# Changing a minibinder against an HTH marR-type domain-containing protein

The target was an HTH marR-type domain-containing protein from Actinomycetes.

Target sequence: MTSVNALSTSWSDDEVGVMHGLRDWAMASDELNRHLSTWMGLPVSDAEALGQIVWAAQSGSPVSPALLARQMGMTSGAVSVLIDRLERAGYVTRHREGDDRRRVVVRPTATALEGTERFLGFAGAEVAAAVRETPDAELRVIRAFLERMTQAASAANTRLRDAPASTRIDA

Starting binder: MTEFEKYAEMARNAKTLEELFEIFRSYNEWVDDGAYDYDDDDDYESILAVARTFFSAAIAKGLADDDGEDFLRIFFRR

Predicted starting complex, target first:
């Protein structure tokens, strides 16, 4: 079943509104990351990666170099240089973990945690309030929807990465 | 001379960022075909050492700036 022309069908006002909301949030989030870049004294790519590393550590599942490379859309060589820069800046450390302690994970330092926490305290109050003021039943629905949309976007990204060169504009 | 050393030497001899990109792309394909695991500590260190050589070569030749954003931008292209 082809889905390419599904976007040409008539959409309800709410469906259009949700899609606009997702776009607007993505633009606002990108701007926040540029401010984080300035706040931490890092290039934009480095700040973006540091945000991923901090988030992963706080979720209890620290990133590996391979996972970070996938998340950032980077080659292994490029992400190794980025991690090396973050380590030299004092923002991350590499650790050996796993069954035989041969698996590399990347964890934020106390300095990175403090800097990002201060950033969130300064810049994140309105976003945090919006989430905290949302009823739990609504949060569950919103969470489920965001998970579906993320999975859909990820599937599309996989197809785009695997697409034959003949389908690309500058192939 | 190891395959890592061969790629490092190619990077040192490249004349343009485009040449560095193609050599680095070839290097990454070679790593993918080999039994290297980027999350393994020893493999990570070997991969990083070569990547540092590419980065240093780009800077030394005036093909990228000190913070390496040109180098990273090249490798973000799809």
């Amino acid at each position: 079943m082809t889905s390419v022309n599904a976007l040409s069908t008539s959409w309800s006002d709410d469906e259009v509104g949700v899609m606009h909301g997702l776009r607007d949030w993505a633009m606002a989030s990108d701007e926040l990351n540029r401010h984080l870049s300035t706040w931490m004294g890092l290039p934009v790519s480095d700040a973006e990666a540091l945000g991923q590393i901090v988030w992963a550590a706080q979720s209890g599942s620290p990133v590996s170099p391979a996972l970070l490379a996938r998340q950032m859309g980077m080659t292994s060589g490029a992400v190794s240089v980025l991690i090396d820069r973050l380590e030299r800046a004092g923002y991350v450390t590499r650790h050996r973990e796993g069954d035989d302690r041969r698996r590399v994970v990347v964890r934020p330092t106390a300095t990175a945690l403090e800097g990002t926490e201060r950033f969130l305290g300064f810049a994140g109050a309105e976003v945090a309030a919006a989430v905290r003021e949302t009823p739990d039943a609504e949060l569950r629905v919103i969470r489920a929807f965001l998970e579906r949309m993320t999975q859909a976007a990820s599937a599309a990204n996989t197809r785009l990465r695997d697409a034959p060169a003949s389908t690309r504009i500058d192939a | 001379m190891t395959e890592f050393e061969k790629y490092a030497e190619m990077a040192r001899n490249a004349k343009t960022l485009e040449e560095l990109f193609e050599i680095f792309r070839s290097y990454n394909e070679w790593v993918d075909d080999g039994a290297y695991d980027y999350d393994d500590d020893d493999d990570y260190e070997s991969i990083l050492a070569v990547a540092r050589t590419f980065f240093s070569a780009a800077i030394a030749k005036g093909l990228a700036d000190d913070d390496g954003e040109d180098f990273l931008r090249i490798f973000f292209r799809r």

All structures and binding outcomes described here are computed predictions, with no experimental measurements behind them.

## The binder's acidic loop and surrounding helices

The first variant was N28M + D67E. In the binder's second helix, N28 had rested against target T75 and hydrogen-bonded to target S76, while the loop residue D67 made a backbone hydrogen bond to target R85. The variant ranked worse than the starting design, which remained the incumbent. It could not be placed reliably on the target. Methionine cannot reproduce the hydrogen bonding of an amide, which may have mattered, but either change could have been responsible.

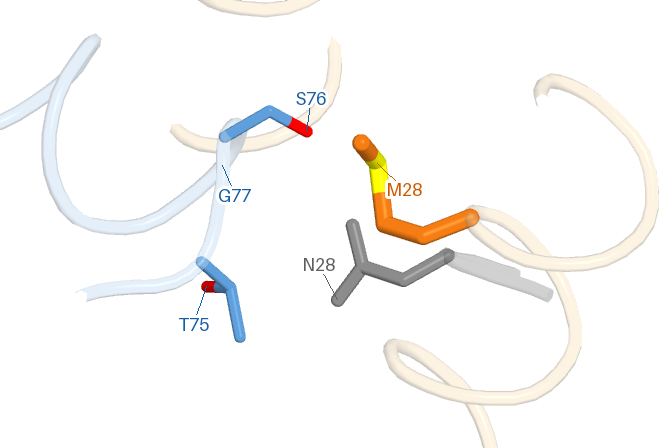
N28M overlaid on the earlier design's pose, with the old side chain in gray, the new one in orange and target T75, S76 and G77 in blue. These views use one predicted model apiece and draw its polar contacts as dashes; the text goes by what most predictions agree on, which may be fewer bonds.

Next came D39K + A51L. From the binder's acidic loop, D39 had hydrogen-bonded to target S64 and the backbone of A66, formed a salt bridge with R103, and paired backbones with V104. Binder A51, in the third helix, lay against target G77. Predicted binding was weaker, and no dependable bound structure emerged. Lysine probably put a positive charge where target R103 favored a negative one, and leucine may have crowded the close approach to G77.

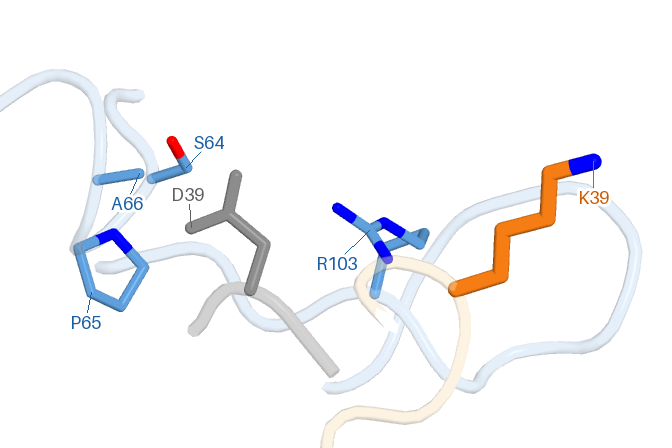
D39K superimposed on the earlier pose, beside target S64, P65, A66 and R103.

F55Y added a hydroxyl to a third-helix ring that touched target V81. The ranking hardly moved, and the change was not kept. Tyrosine still met V81. Elsewhere, binder D41 lost its salt bridge to target R94 and binder D67 its hydrogen bond to target R85, with no evident net cost.

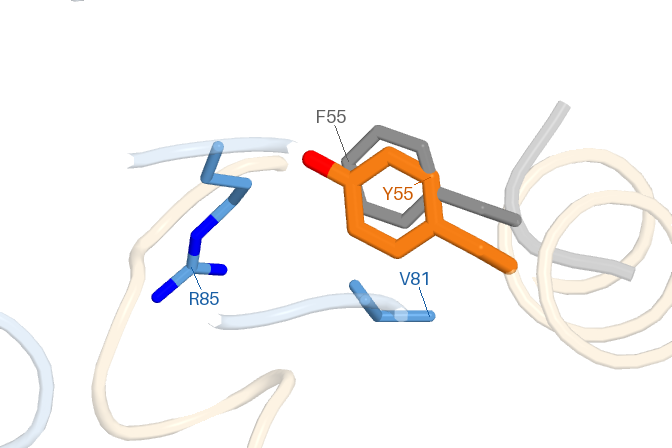
F55Y with target V81 and R85.

Y38F removed a hydroxyl in the acidic loop. Y38 had nestled among target P65, A66, S76, V79 and S80, hydrogen-bonding to the backbones of both serines. Predicted affinity rose sharply, and this variant became the incumbent. Phenylalanine kept the same packing partners without the hydrogen bonds, so the contacts alone did not explain the gain. Burying a hydroxyl means stripping away its water, and in this partly nonpolar site the bonds may not have repaid that cost.

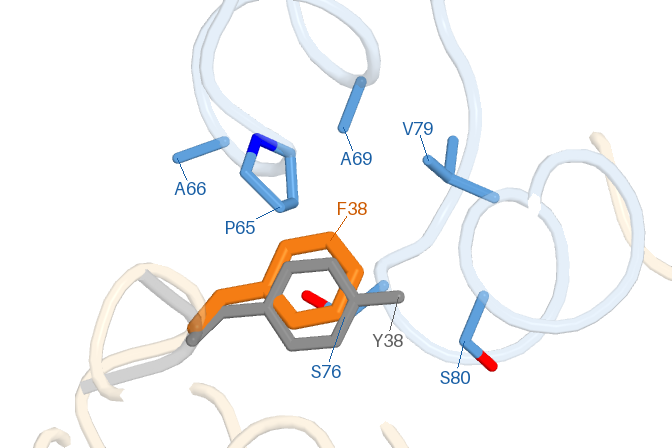
Y38F among target P65, A66, A69, S76, V79 and S80.

L72D altered a fourth-helix leucine that, in the new incumbent, leaned on target R85. Predicted binding was about the same, so leucine stayed. The aspartate formed a salt bridge with R85 but also sat near the negatively charged target D46, and binder F55 and E69 lost contacts. The new attraction may simply have been offset.

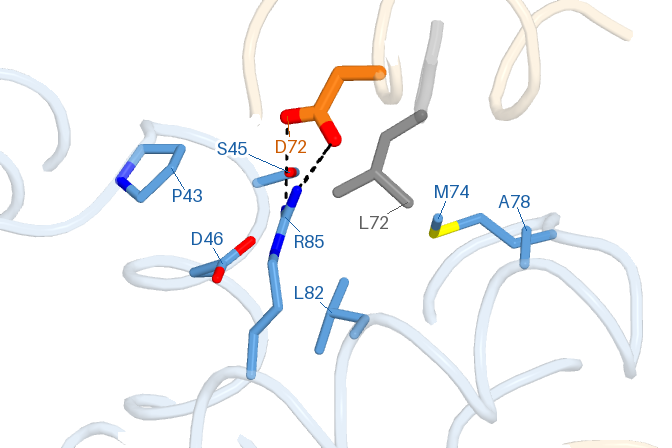
L72D with target residues including D46, M74, A78 and R85.

## The third helix and its neighbors

Y44K + L48N changed two positions a turn apart on the binder's third helix. Y44 had covered target P65, S80, R94 and V104 and hydrogen-bonded to the S80 backbone, while L48 lay against target S80 and D84. The variant underperformed badly in silico, and its position on the target was uncertain. A plausible cause was the exchange of a broad ring for a positive charge beside target R94, although L48N could have contributed.

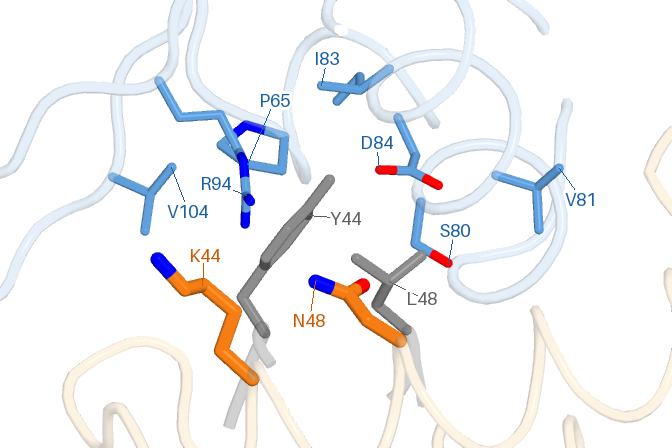
Y44K + L48N laid over the earlier pose, near target P65, S80, D84, R94 and V104.

In D39F + E69R + L72Q, the first change replaced the aspartate that engaged target S64, A66, R103 and V104. Binder E69 had touched target P43 and hydrogen-bonded to S45, close to D46, and binder L72 had met target R85. Predicted affinity fell steeply, leaving no trustworthy structure to inspect. This variant and the one containing D39K both suggested that the loop needed its carboxylate, but neither tested that alone.

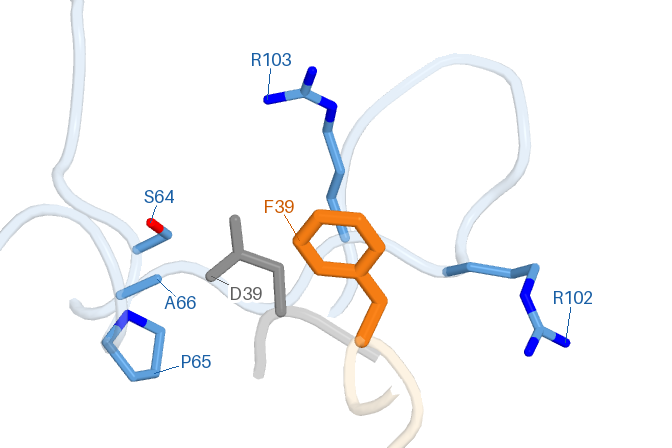
D39F with target S64, P65, A66, R102 and R103.

D41E lengthened an acid at the start of the third helix. D41 had contacted target R96, R102 and V104, with a salt bridge to R96 and a bond between its backbone and that of R102. The variant ranked level with the incumbent and was set aside. Glutamate preserved both polar interactions while packing only against R96, which suggested some tolerance for length when the charge was retained.

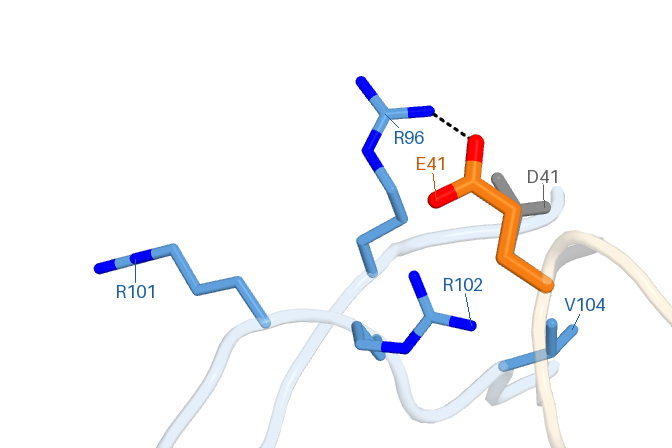
D41E beside target R96, R101, R102 and V104.

## Around target T75 and S80

F24Y + N28D + L48A spanned the binder's second and third helices. F24 had touched target G77, N28 had contacted target T75 and hydrogen-bonded to the G77 backbone, and L48 had rested on target S80 and D84. The variant outperformed the incumbent in silico, and all three changes were carried forward with Y38F.

Y24 now lay against target T75 and hydrogen-bonded to it, and D28 also stayed against T75. A48 only grazed target S80, with which binder F38 lost contact. The new hydrogen bond may have helped, as may the reduced bulk at position 48, but their contributions could not be separated from that of N28D.

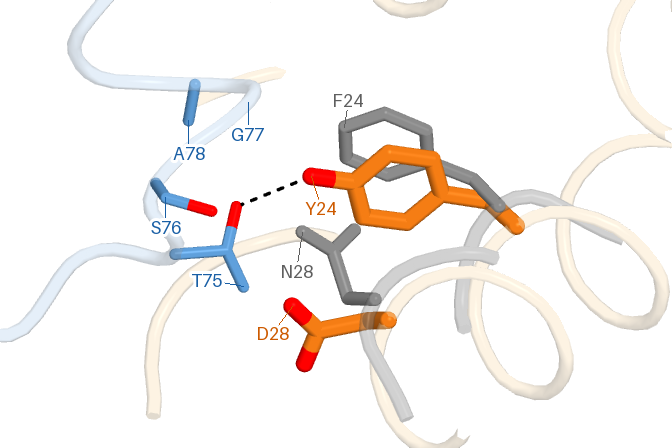
F24Y + N28D with target T75, S76, G77 and A78.

Y24N + A48M + D67H replaced the tyrosine bonded to target T75, the alanine skimming target S80, and an aspartate that contacted target P43 and made a backbone bond to R85. Predicted binding was much weaker. N24 had no persistent partner, and H67 only brushed R85. M48 reached target S80 and D84, and binder F38 regained S80, so added packing did not guarantee a better design. Asparagine was probably too short to reach T75, although the other changes may have shared in the loss.

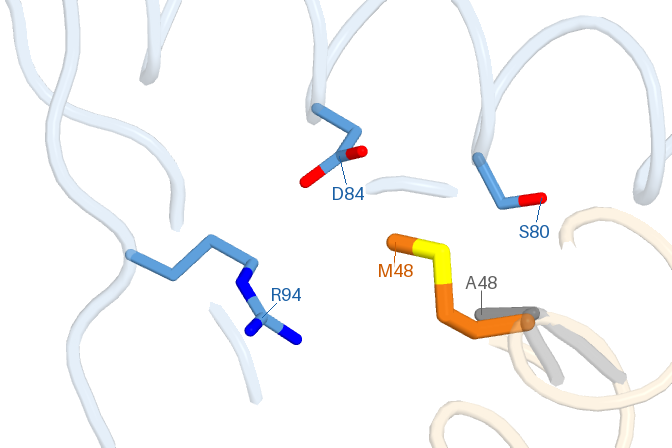
A48M near target S80, D84 and R94.

D41S + Y44W + A48G ran along the third helix. D41 had been salt-bridged to target R96, Y44 had fitted against target P65, S80, I83, R94 and V104, and A48 had scarcely reached S80. This combination ranked worse. Serine exchanged the salt bridge for a hydrogen bond, tryptophan kept its predecessor's neighbors except S80, and glycine remained at the margin of that serine. Binder R52 gained a hydrogen bond to target S80. The lost charge, the larger ring and glycine's tendency to loosen helices were all possible costs.

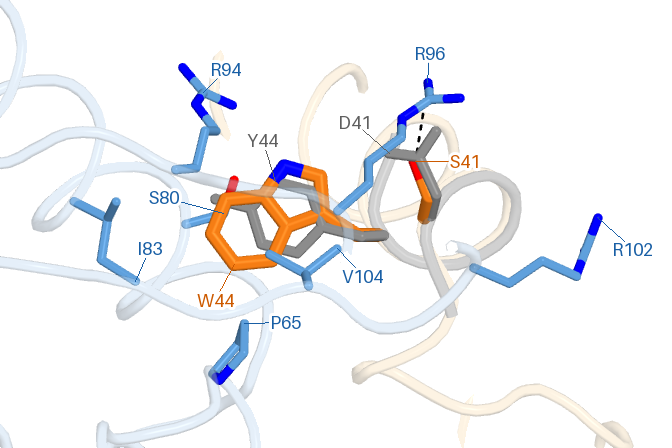
Y44W + D41S among target P65, S80, I83, R94, R96, R102 and V104.

D28N + E69I restored the original amide beside target T75 and replaced a glutamate that hydrogen-bonded to target S45 near D46. Predicted affinity fell. N28 still touched T75, while I69 settled against target L82 and R85. Removing the like-charge pairing with D46 might have been expected to help, but losing the S45 bond or the charge at binder position 28 may have mattered more.

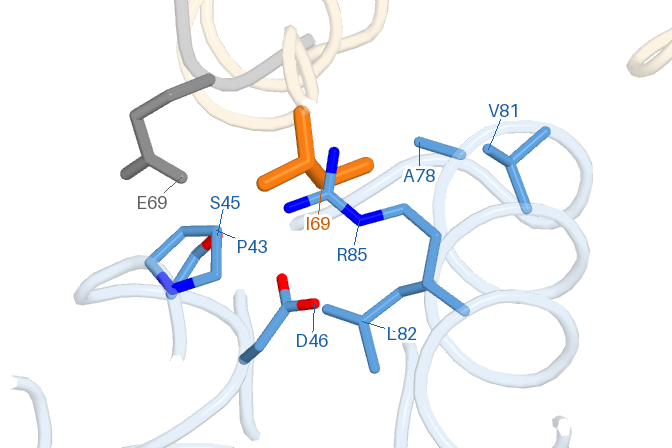
E69I with target residues including S45, D46, L82 and R85.

## Around the target's arginines and D84

F38L + E45R + A51V changed three kinds of contact. F38 had sat among target P65, A66, S76 and V79, E45 had formed a salt bridge with target R94, and A51 had faced target G77. The variant ranked far below the incumbent. Leucine no longer reached V79, R45 brought a positive charge up to R94, and valine remained on G77. Binder F55 also lost target V81, while binder D41 gained a salt bridge to R94. Charge repulsion and poorer filling of the ring's site were the likeliest explanations.

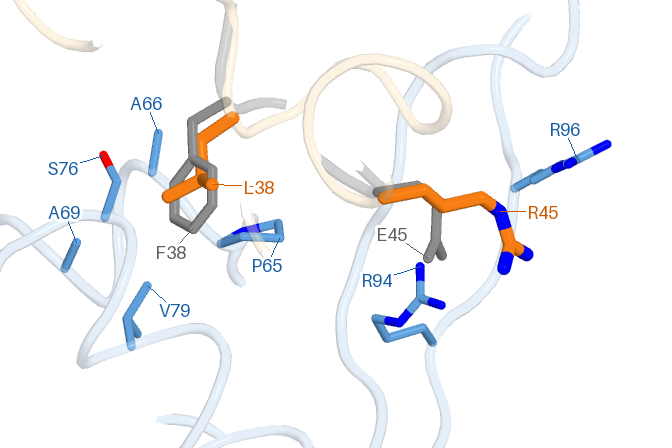
F38L + E45R with target P65, A66, S76, V79, R94 and R96.

E45D shortened the acid paired with target R94. Predicted affinity was essentially unchanged, and glutamate was retained. Aspartate made the same salt bridge, so exact length seemed unimportant here, much as at binder position 41.

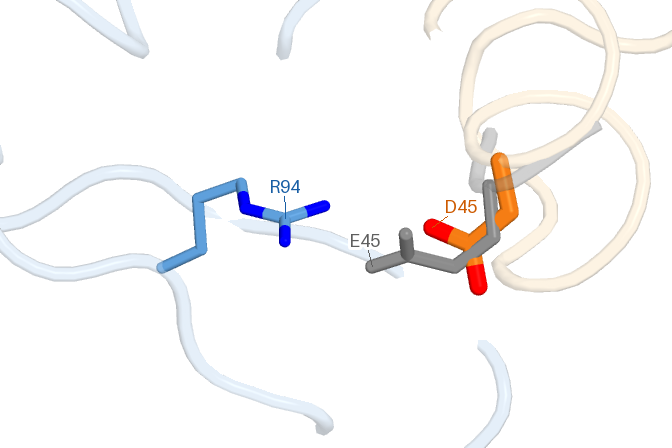
E45D beside target R94.

Y44M + A51P + F76A replaced the tyrosine spanning target P65, S80, I83, R94 and V104, the alanine on target G77, and a phenylalanine in light contact with target M74, T75 and A78. Predicted binding was far weaker, and the bound arrangement was unresolved. Proline lacks the backbone NH that a helix uses and may have distorted the third helix, while methionine may have been a poor substitute for a flat ring.

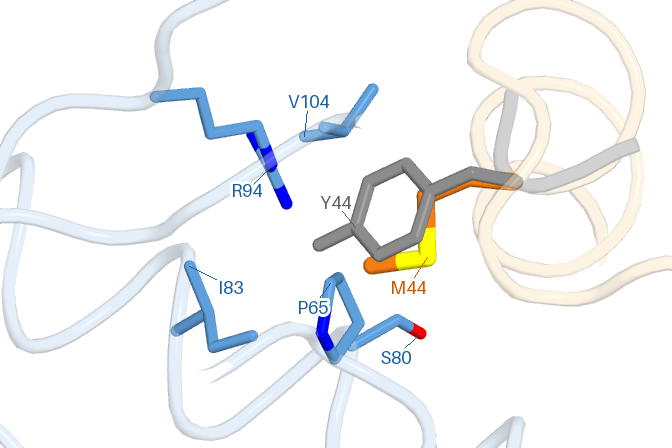
Y44M with target P65, S80, I83, R94 and V104.

I23L + R52K paired changes in the second and third helices. I23 had made no lasting target contact, whereas R52 had formed a salt bridge with target D84 while lying near the positive target R94. The variant ranked better and became the incumbent. K52 kept the salt bridge without the close approach to R94, and binder F38 regained target S80. Reduced repulsion was a reasonable explanation, though L23, which also lacked a steady target partner, could have acted through the binder's own packing.

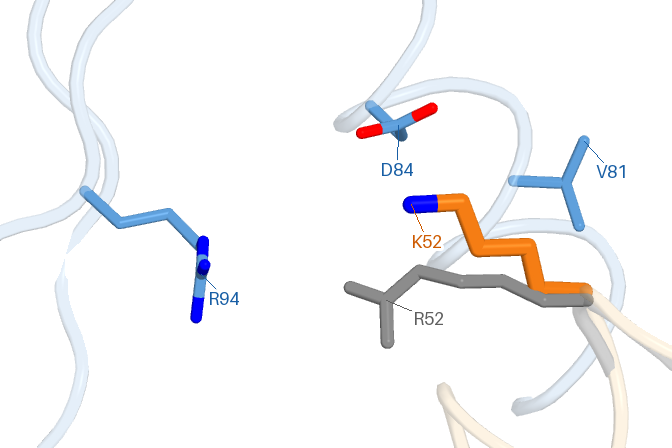
R52K near target V81, D84 and R94.

D40L + A48L put leucines in place of a loop aspartate salt-bridged to target R102 and the alanine at the edge of target S80. The variant underperformed in silico. L40 lay against R102 without the charge pairing, and L48 contacted target S80 and V81. Binder D42 also lost its salt bridge to R102, and binder L72 replaced F75 against target A78. Weaker attraction to R102 probably contributed, possibly together with the restored bulk at position 48.

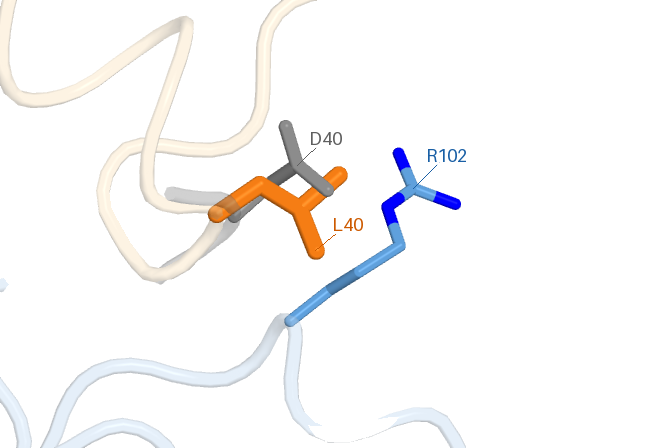
D40L beside target R102.

## The whole interface

The best design overall carried I23L + F24Y + N28D + Y38F + L48A + R52K. It ranked far better than the start, and its interface was predicted with confidence.

Final binder: MTEFEKYAEMARNAKTLEELFELYRSYDEWVDDGAYDFDDDDDYESIAAVAKTFFSAAIAKGLADDDGEDFLRIFFRR

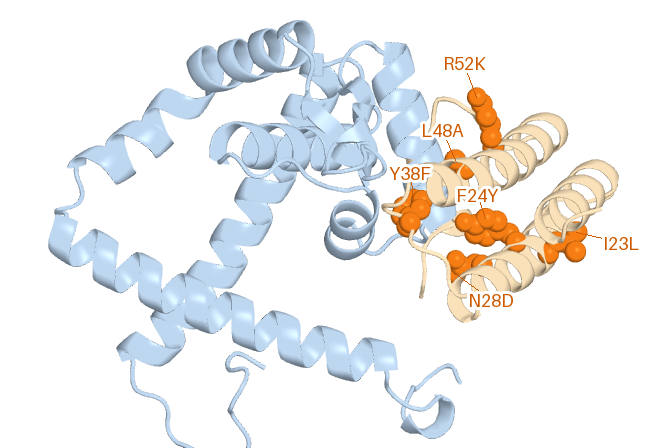
The final complex, with the target in pale blue, the binder in pale orange and side chains that differ from the start as orange spheres.

The predictions favored a binder with aromatic rings at positions 38 and 44, both against target P65 and S80. The clearest preference, and the only gain traced to a single change, was phenylalanine over tyrosine at 38. Tyrosine was favored at 44, although it was only ever replaced alongside other residues.

Around those rings, the favored design presented acids to the target's arginines: binder D37 and D39 to R103, D40 and D42 to R102, D41 to R96, and E45 to R94. Either acid served at 41 and 45. Evidence from combined changes also supported a hydrogen-bonding tyrosine at 24 and aspartate at 28 beside target T75, alanines at 48 and 51 facing target S80 and G77, and lysine at 52 opposite target D84.

The changes to avoid, judging from combinations with weaker predicted binding, were removing or reversing the charges at binder positions 39, 40, 41 and 45, giving up the rings at 24, 38 and 44, and putting bulky or helix-breaking residues at 48 and 51.